Student: Which surface does the binder cover on this target, a lipoprotein SmpA/OmlA domain-containing protein from Pseudomonadaceae?

Target sequence: MNKICVIAAALLLSACATTGGRPISQQQVEAIKPGQTTRDDLLSAFGKPLVQSKNSDGTEVLGWGYAKVGFAGSSYENQSISVIFGQDGKVVSYTTSQTANPY

Starting binder: SLEDEKDRFIIIMTIIISEARQNGYDEKELMEILYKYLKKLEKAKSKKEILNIALDFRNEVRKYVHLDSYAWLMLQQFINQLQ

Co-folded model of the target and the binder:
Amino acid sequence: MNKICVIAAALLLSACATTGGRPISQQQVEAIKPGQTTRDDLLSAFGKPLVQSKNSDGTEVLGWGYAKVGFAGSSYENQSISVIFGQDGKVVSYTTSQTANPY
Amino acid sequence: SLEDEKDRFIIIMTIIISEARQNGYDEKELMEILYKYLKKLEKAKSKKEILNIALDFRNEVRKYVHLDSYAWLMLQQFINQLQ
């Protein structure tokens, strides 16, 4: 098999969809333990957050996301997680969302 | 980086479109909006151009989402961070 054919196929595949962010691992989400998992643990797991809010009482909200949009806007998928951290930097609670539009 | 900001905006747009669908608006219309702004974003060469695109997107989608929603907050924070 010629390496040129493999390269051409890879280029066609990369043109099939537009993505943003990195996929959110469901295994990592399921491993989150309120009261134990830290801010640094989730930064390592999910990378740079999409949004950040710090409240006057010292609590903090971090959010992460991922999106994939099909060719010519034919479909989309998104994943998100929003996490509340207490003053001690540990998870208080989190909310996840996953949406896919058919096709 | 410029590509990081594009990634963030793509994510936010899909979240807004998803909320608009949940609010009962027409899916074909919403997907056309998403595609229109994806095309504009692909051509952006600066954070200022991304900001202008995001401002236009906000104006266009305002009627489809609740202003107190998390999706709207994300869009507002993104715009504020680029200004």
């Amino acid at each position: 098999m010629n390496k040129i054919c493999v390269i051409a196929a890879a280029l066609l595949l990369s043109a099939c969809a537009t993505t943003g962010g990195r996929p959110i691992s469901q295994q990592q989400v399921e491993a989150i333990k309120p009261g134990q998992t830290t801010r640094d643990d989730l930064l390592s797991a999910f990378g740079k957050p999409l949004v950040q809010s710090k409240n006057s009482d010292g609590t903090e909200v971090l959010g992460w996301g991922y999106a994939k949009v099909g060719f010519a806007g034919s479909s989309y998928e998104n994943q998100s997680i929003s996490v509340i951290f207490g003053q001690d930097g540990k998870v208080v609670s989190y909310t996840t969302s996953q949406t896919a539009n058919p096709y | 980086s410029l590509e990081d900001e594009k990634d963030r905006f793509i994510i936010i747009m899909t979240i807004i479109i998803s909320e608009a669908r949940q609010n009962g608006y027409d899916e074909k219309e919403l997907m056309e909006i998403l595609y229109k702004y994806l095309k504009k974003l692909e051509k952006a060469k600066s954070k200022k151009e991304i900001l202008n695109i995001a401002l236009d997107f906000r104006n266009e989608v305002r009627k489809y989402v609740h202003l107190d929603s998390y999706a709207w907050l994300m869009l507002q924070q993104f715009i504020n961070q680029l200004q």

Tutor: Mostly a face of strands. Binder helix 1 crosses target G20, L50, A67, Y76 and N78. Helix 2 lies by target V69 and the A72–G73 loop, and helix 4 by target V51 and S82. Every structure and outcome here is computed, with no binding measurements behind it.

Student: What about the binder edits R8M/T14I/I15M/Q77N? R8 hydrogen-bonds to target L50's backbone, T14 touches target A67, Y76 and N78, I15 grazes N78, and Q77 bonds to target S53.

Tutor: Predicted binding is much weaker, so the starting design stays. No reliable complex emerges. Lost hydrogen bonds or crowding at position 14 could be responsible.

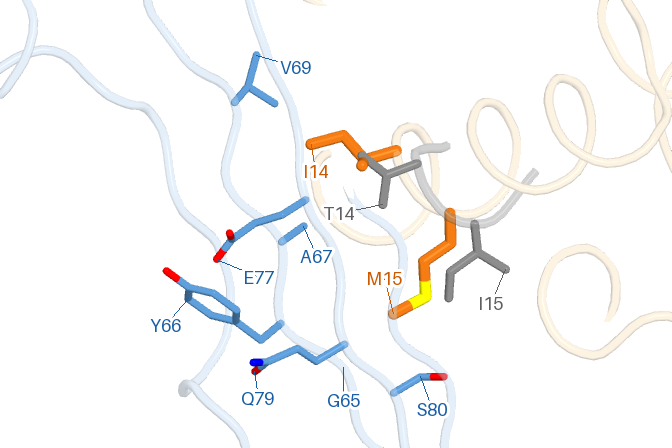
T14I and I15M near target A67, V69 and S80, with old side chains gray, new ones orange and target residues blue. Only one of the repeated predictions is pictured each time, with dashes for its possible hydrogen bonds; only those that persist from model to model count as bonds in the text.

Student: And E19D/R21I? E19 has no steady partner, and R21 rests against target N101.

Tutor: The pair is expected to help and becomes the best design so far. D19 stays free, while I21 meets target Y76. A hydrophobic side chain plausibly suits that ring, although binder T14 and I17 lose contact with it.

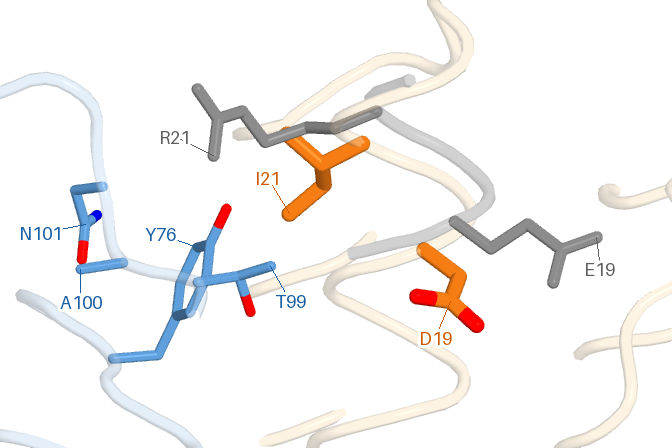
R21I and E19D with target Y76, T99 and N101.

Student: What does I10V/L38V do? I10 lies along target T18, T19 and G20, and L38 touches target T18 and V69.

Tutor: Predicted binding is weaker, and both edits are dropped. V10 loses target T19 and V38 loses target V69, so the shorter side chains may leave gaps in this setting.

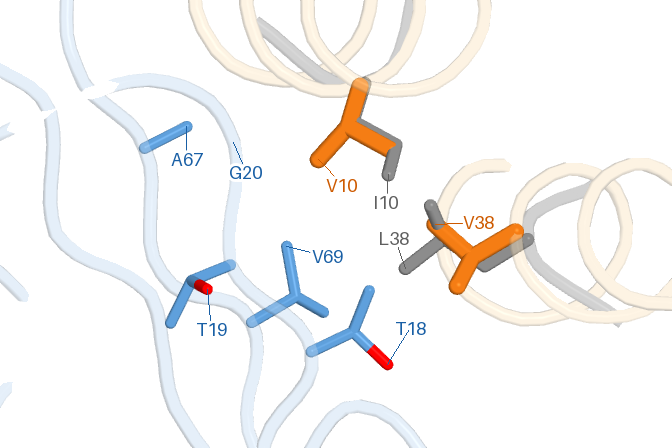
I10V and L38V with target T18, T19, G20 and V69.

Student: How about E5Y/N59R, where neither old residue has a steady target contact?

Tutor: Predicted binding is about the same, so neither is kept. The new side chains also stay clear of the target.

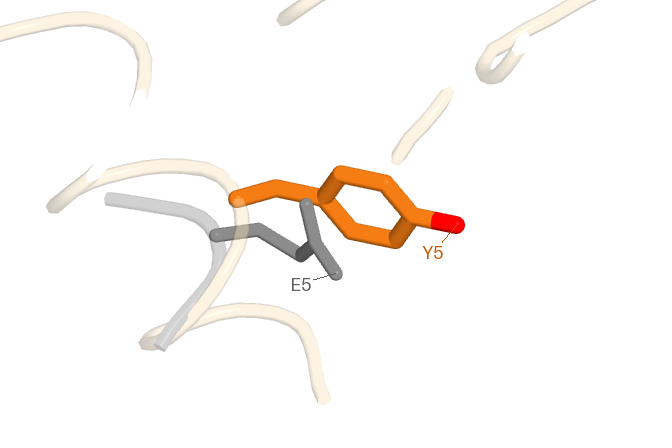
E5Y, with no target residue close enough to draw.

Student: Take S18N/Q22E. S18 touches target Y76 and hydrogen-bonds to target N78, while Q22 lies against target T99.

Tutor: This is expected to hurt badly and is set aside. N18 bonds to target T99 instead, E22 hardly reaches T99, and binder I11 and I15 lose contacts. Asparagine may fit less well than serine beside target N78.

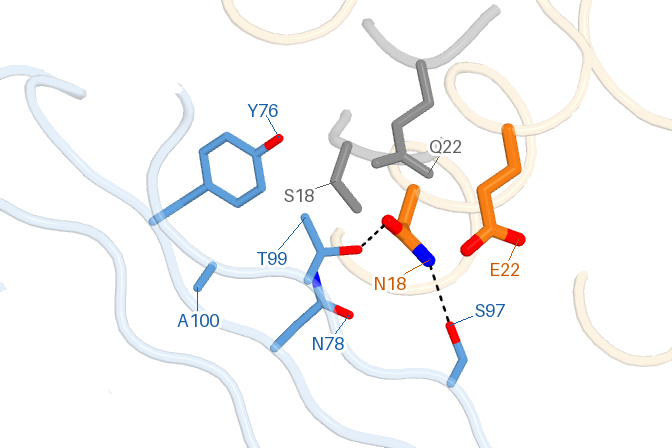
S18N and Q22E with target Y76, N78 and T99.

Student: What happens with D7S/Y70K? D7 sits against target G20, and Y70 now only brushes target V51 and V61.

Tutor: It is rejected, with far weaker predicted binding and no dependable placement. Lysine's charge probably suits those valines poorly, though D7S may contribute.

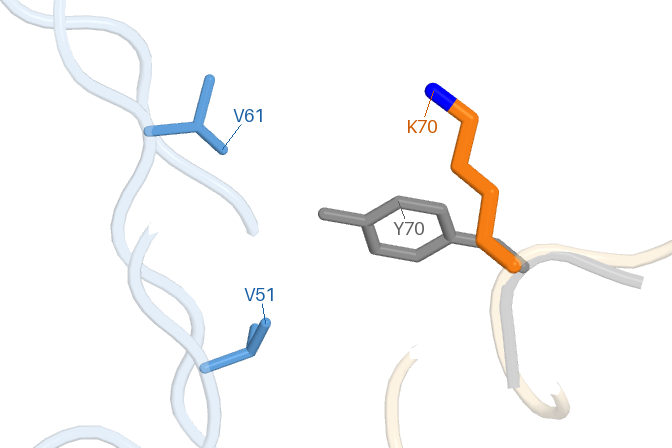
Y70K laid onto the earlier design's pose, near target V51 and V61.

Student: And R8E/Y35Q? R8 touches target L50 and the like-charged K48, and Y35 covers target A72 and G73.

Tutor: The pair is expected to hurt, so it goes no further. E8 forms a salt bridge with target K48, and Q35 keeps the loop contacts. The contacts don't explain the decline, and an added salt bridge evidently guarantees nothing.

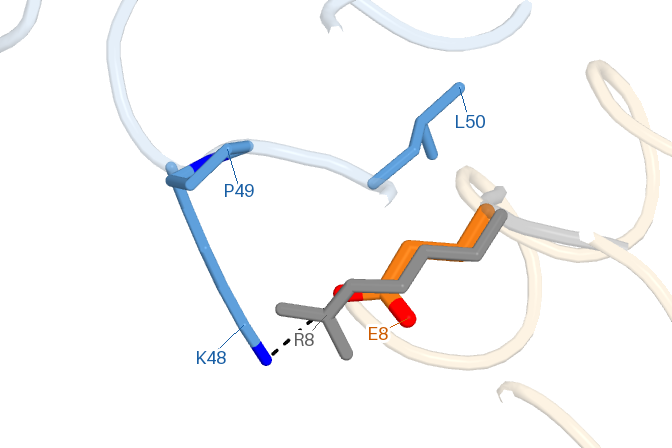
R8E with target K48, P49 and L50.

Student: Consider I10V/I11M/S18A/L38F. I10 touches target T18 to G20, and I11 nestles among target G20, L50, G65, Y66 and A67. S18 meets target Y76 and N78, and L38 meets target T18 and V69.

Tutor: Predicted binding is far weaker, and nothing carries forward. The binder's position is uncertain. Alanine cannot make serine's side-chain hydrogen bond, and methionine may overfill its site, but the effects are inseparable.

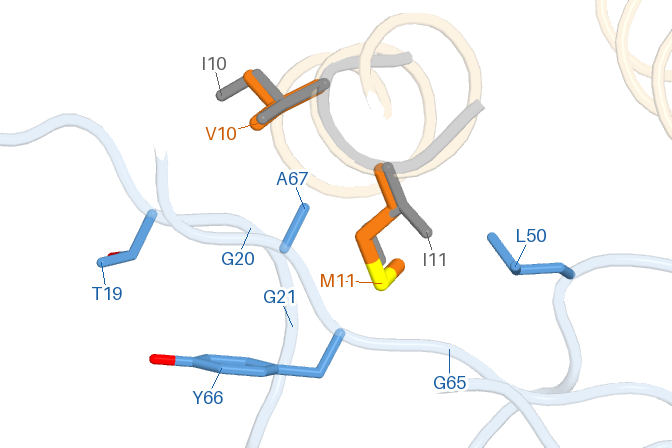
I11M and I10V laid onto the earlier design's pose, near target G20, L50 and A67.

Student: What of I11G/L34K? I11 occupies that same site, and L34 touches target V69.

Tutor: These are expected to hurt greatly and are discarded. No credible complex forms. Glycine would empty the site and could loosen the helix, while lysine brings charge to a hydrophobic contact.

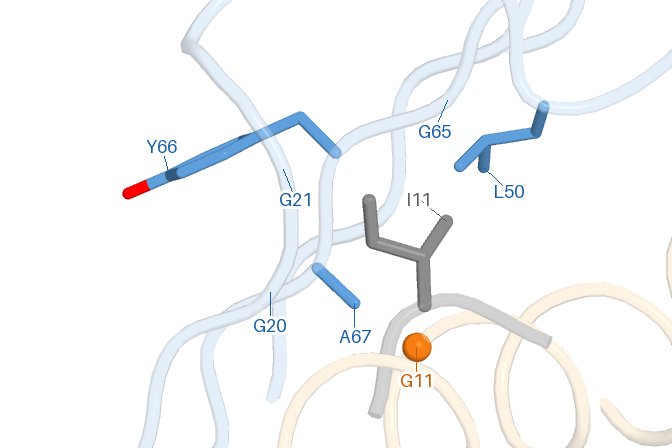
I11G with target G20, L50, G65, Y66 and A67.

Student: And I11M/L34F, replacing the same residues with the same partners?

Tutor: Predicted binding is again much weaker, so the best design so far stands. With no trustworthy arrangement to inspect, I can only infer that shape matters as well as hydrophobicity at one or both positions.

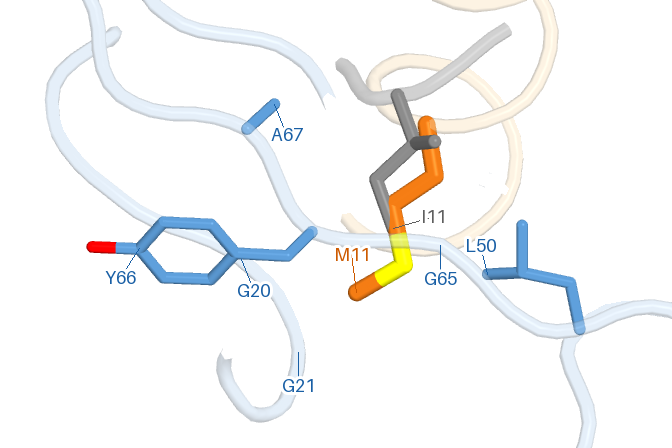
I11M with target G20, L50, G65, Y66 and A67.

Student: How does Q22F/E27M/L34K/Y35R fare? Q22 touches target T99, E27 hydrogen-bonds to target N101, L34 meets target V69, and Y35 covers target A72 and G73.

Tutor: It is expected to hurt severely and is not adopted. The binder finds no settled position. Methionine forfeits the glutamate's hydrogen bond, and L34K is a suspect once more.

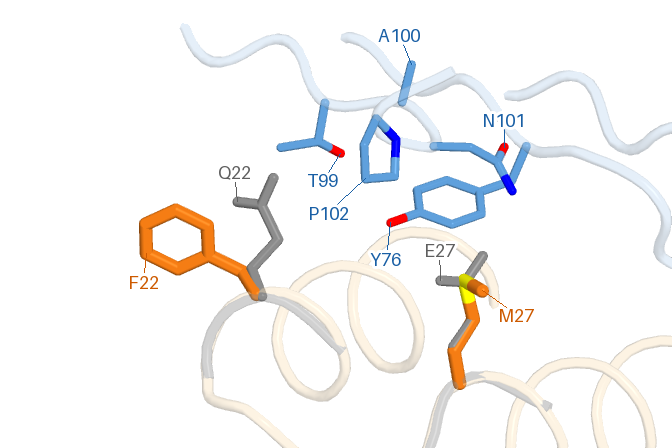
Q22F and E27M laid onto the earlier design's pose, near target Y76, T99 and N101.

Student: What about E5R/I11V/T14S/Y70F? E5 is free, I11 sits among target G20, L50 and G65 to A67, T14 touches target A67 and V69, and Y70 skims target V51 and V61.

Tutor: Predicted binding is stronger, making this the best design so far. V11 keeps isoleucine's partners, S14 hydrogen-bonds to target N78, and F70 settles against target V51, G63 and S82. R5 stays free. Smaller side chains may let helix 1 seat better, though no edit can be credited alone.

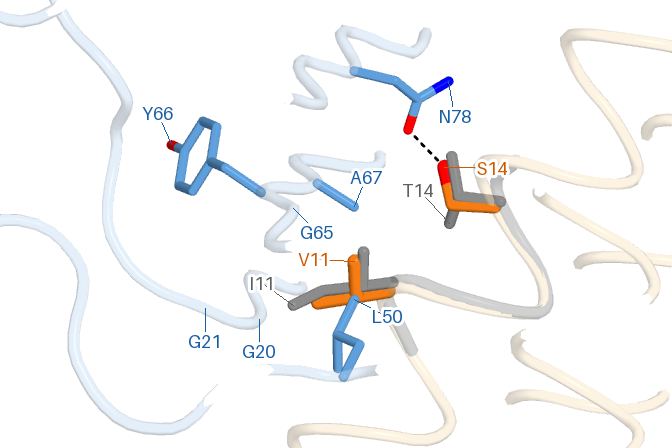
I11V and T14S with target G20, L50, A67 and N78.

Student: And I15L/A71R? I15 touches target N78, while A71 has no steady partner.

Tutor: They are expected to help, and both join the best design so far. L15 touches target N78 and S80, and R71 hydrogen-bonds to S80. Arginine's reach probably recruits a polar partner unavailable to alanine, although bonds to target T99 and S53 disappear elsewhere.

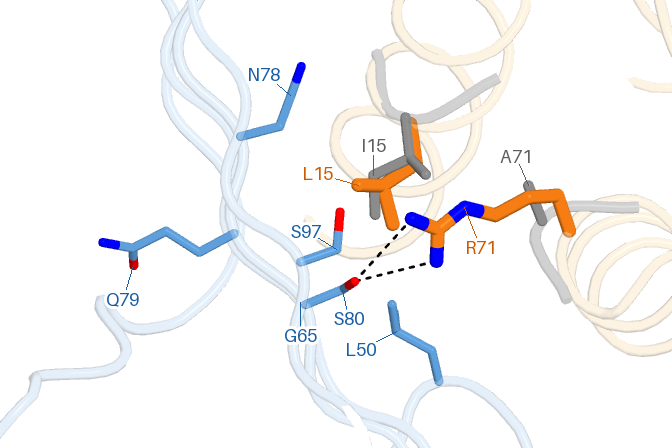
I15L and A71R with target N78, S80 and S97.

Student: Take Y35G/L38V/L67I/F70L. Y35 covers target A72 and G73, L38 touches target V69, L67 has no steady partner, and F70 meets target V51, V61 and S82.

Tutor: Predicted binding is stronger, and this becomes the best design so far. G35 scarcely meets the target loop, V38 takes over A72 and G73, L70 keeps target V51 and V61, and I67 stays free. Binder I10 now reaches target V69. L38V was part of a weaker candidate earlier, so its value may depend on neighbours, such as the room left by Y35G.

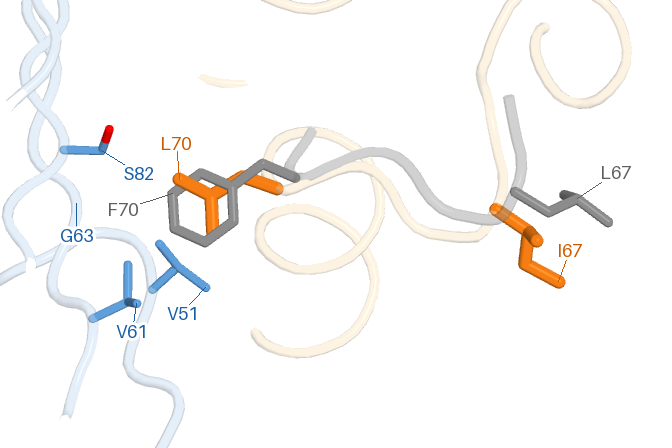
F70L and L67I with target V51, V61, G63 and S82.

Student: What does E29K/Q81D do? Neither old residue steadily touches the target.

Tutor: It is expected to make little difference and is left out. Neither replacement finds a partner, so these charges probably matter little to the interface.

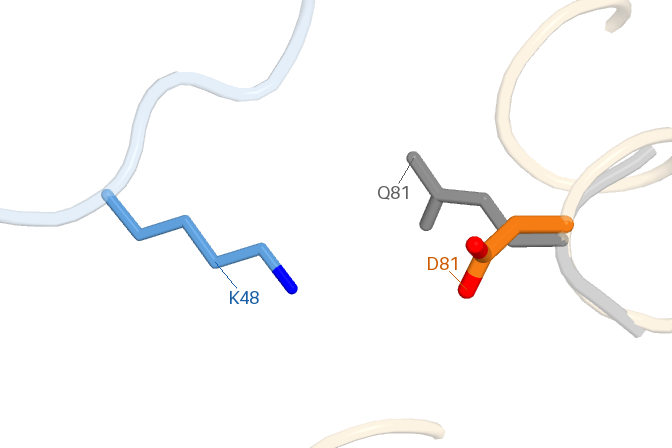
Q81D with target K48.

Student: How about S14L/L34F/L70K/M74F? S14 bonds to target N78, L34 now touches target G73, L70 meets target V51 and V61, and M74 meets target L50 and V51.

Tutor: Predicted binding is drastically weaker, so all are dropped. No convincing complex results. Bulk at 14, phenylalanine at 34 and lysine at 70 each recur from earlier heavy losses, which suggests poor fits without isolating any.

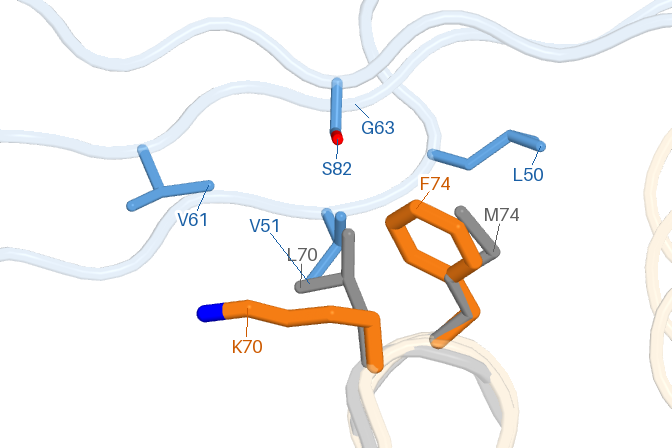
M74F and L70K laid onto the earlier design's pose, near target L50, V51 and V61.

Student: And N59R/Q81D, where both old residues lack steady target contacts?

Tutor: Predicted binding is essentially unchanged, as is the best design so far. Neither new side chain engages the target.

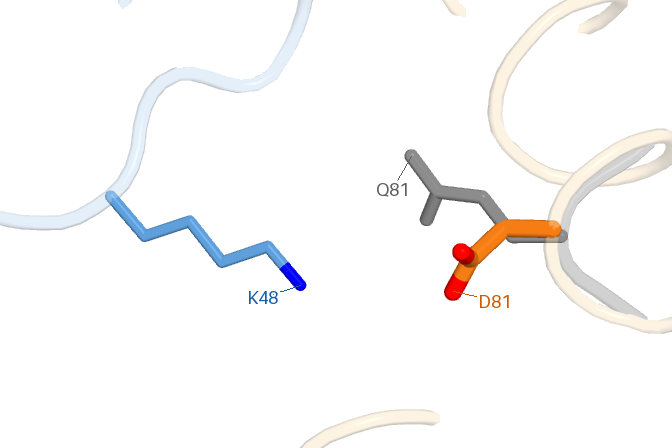
Q81D with target K48.

Student: Consider E27D/E42D/L70F/L73N. E27 bonds to target N101, E42 is free, L70 touches target V51 and V61, and L73 touches V51.

Tutor: The set is expected to hurt and is not retained. D27 loses its bond, N73 hardly meets target V51, and D42 stays free. F70 regains target G63 and S82 but loses V61. Since phenylalanine featured in an earlier gain, the shorter acid at 27 and polar residue at 73 seem likelier causes.

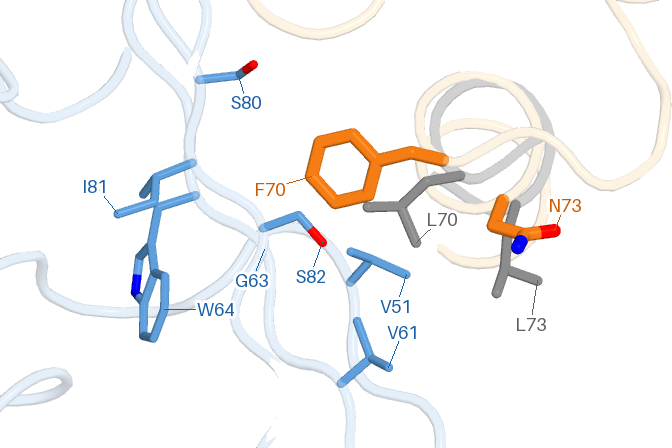
L70F and L73N with target V51, V61, G63 and S82.

Student: What about S18G/V38I? S18 touches target Y76 and bonds to target N78, and V38 lies against target A72 and G73.

Tutor: Predicted binding is weaker, so neither edit stays. G18 loses the hydrogen bond, and I38 shifts to target V69. Every candidate replacing S18 fares worse, suggesting its small hydroxyl side chain matters, though other edits always accompany the change.

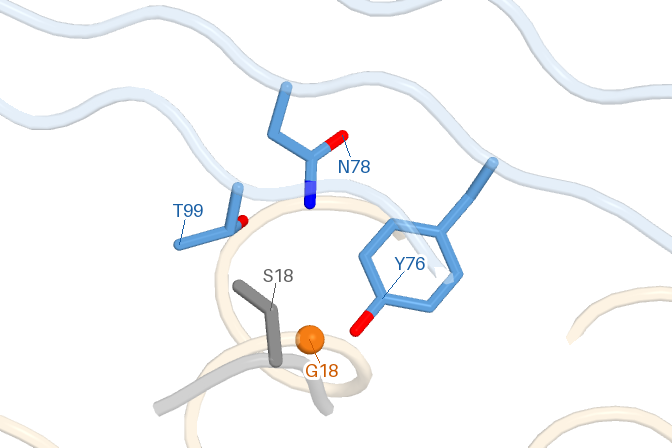
S18G with target Y76, N78 and T99.

Student: Which design is best overall?

Tutor: The one carrying E5R/I11V/T14S/I15L/E19D/R21I/Y35G/L38V/L67I/Y70L/A71R. Its predicted binding is far stronger than the starting design's, and its interface is modelled with confidence.

Final binder: SLEDRKDRFIVIMSLIISDAIQNGYDEKELMEILGKYVKKLEKAKSKKEILNIALDFRNEVRKYVHIDSLRWLMLQQFINQLQ

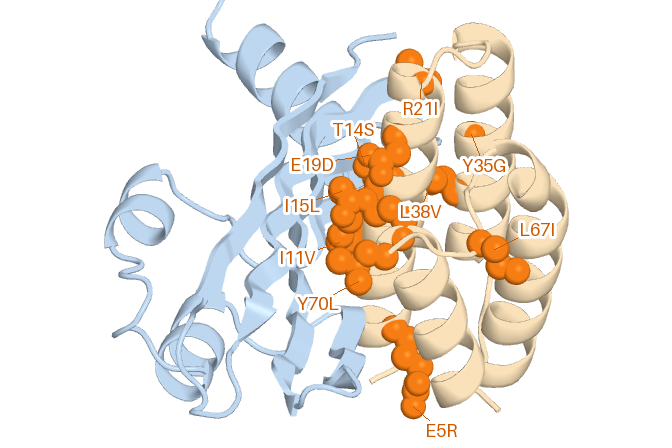
The whole final complex, with the target pale blue, the binder pale orange and side chains that differ from the start as orange spheres.

Student: So what does this target want from a binder?

Tutor: The predictions favor close-fitting hydrophobic side chains combined with well-placed hydrogen bonds. On binder helix 1, that means valine or isoleucine at 11 over target G20, L50 and G65 to A67, with isoleucine at 10 and leucine at 15. Serines at 14 and 18 bond to target N78.

On helix 2, they favor glutamate at 27 to reach target N101, and leucine at 34 by the A72–G73 loop, joined by valine at 38 when 35 is glycine. On helix 4, hydrophobic residues at 70, 73 and 74 surround target V51, while arginine at 71 bonds to target S80 and S97.

Edits away from the interface offer little by themselves. Since edits always come in groups, the cautions are inferences: avoid glycine or methionine at binder position 11, bulk at 14, replacing serine at 18, lysine or phenylalanine at 34, and lysine at 70.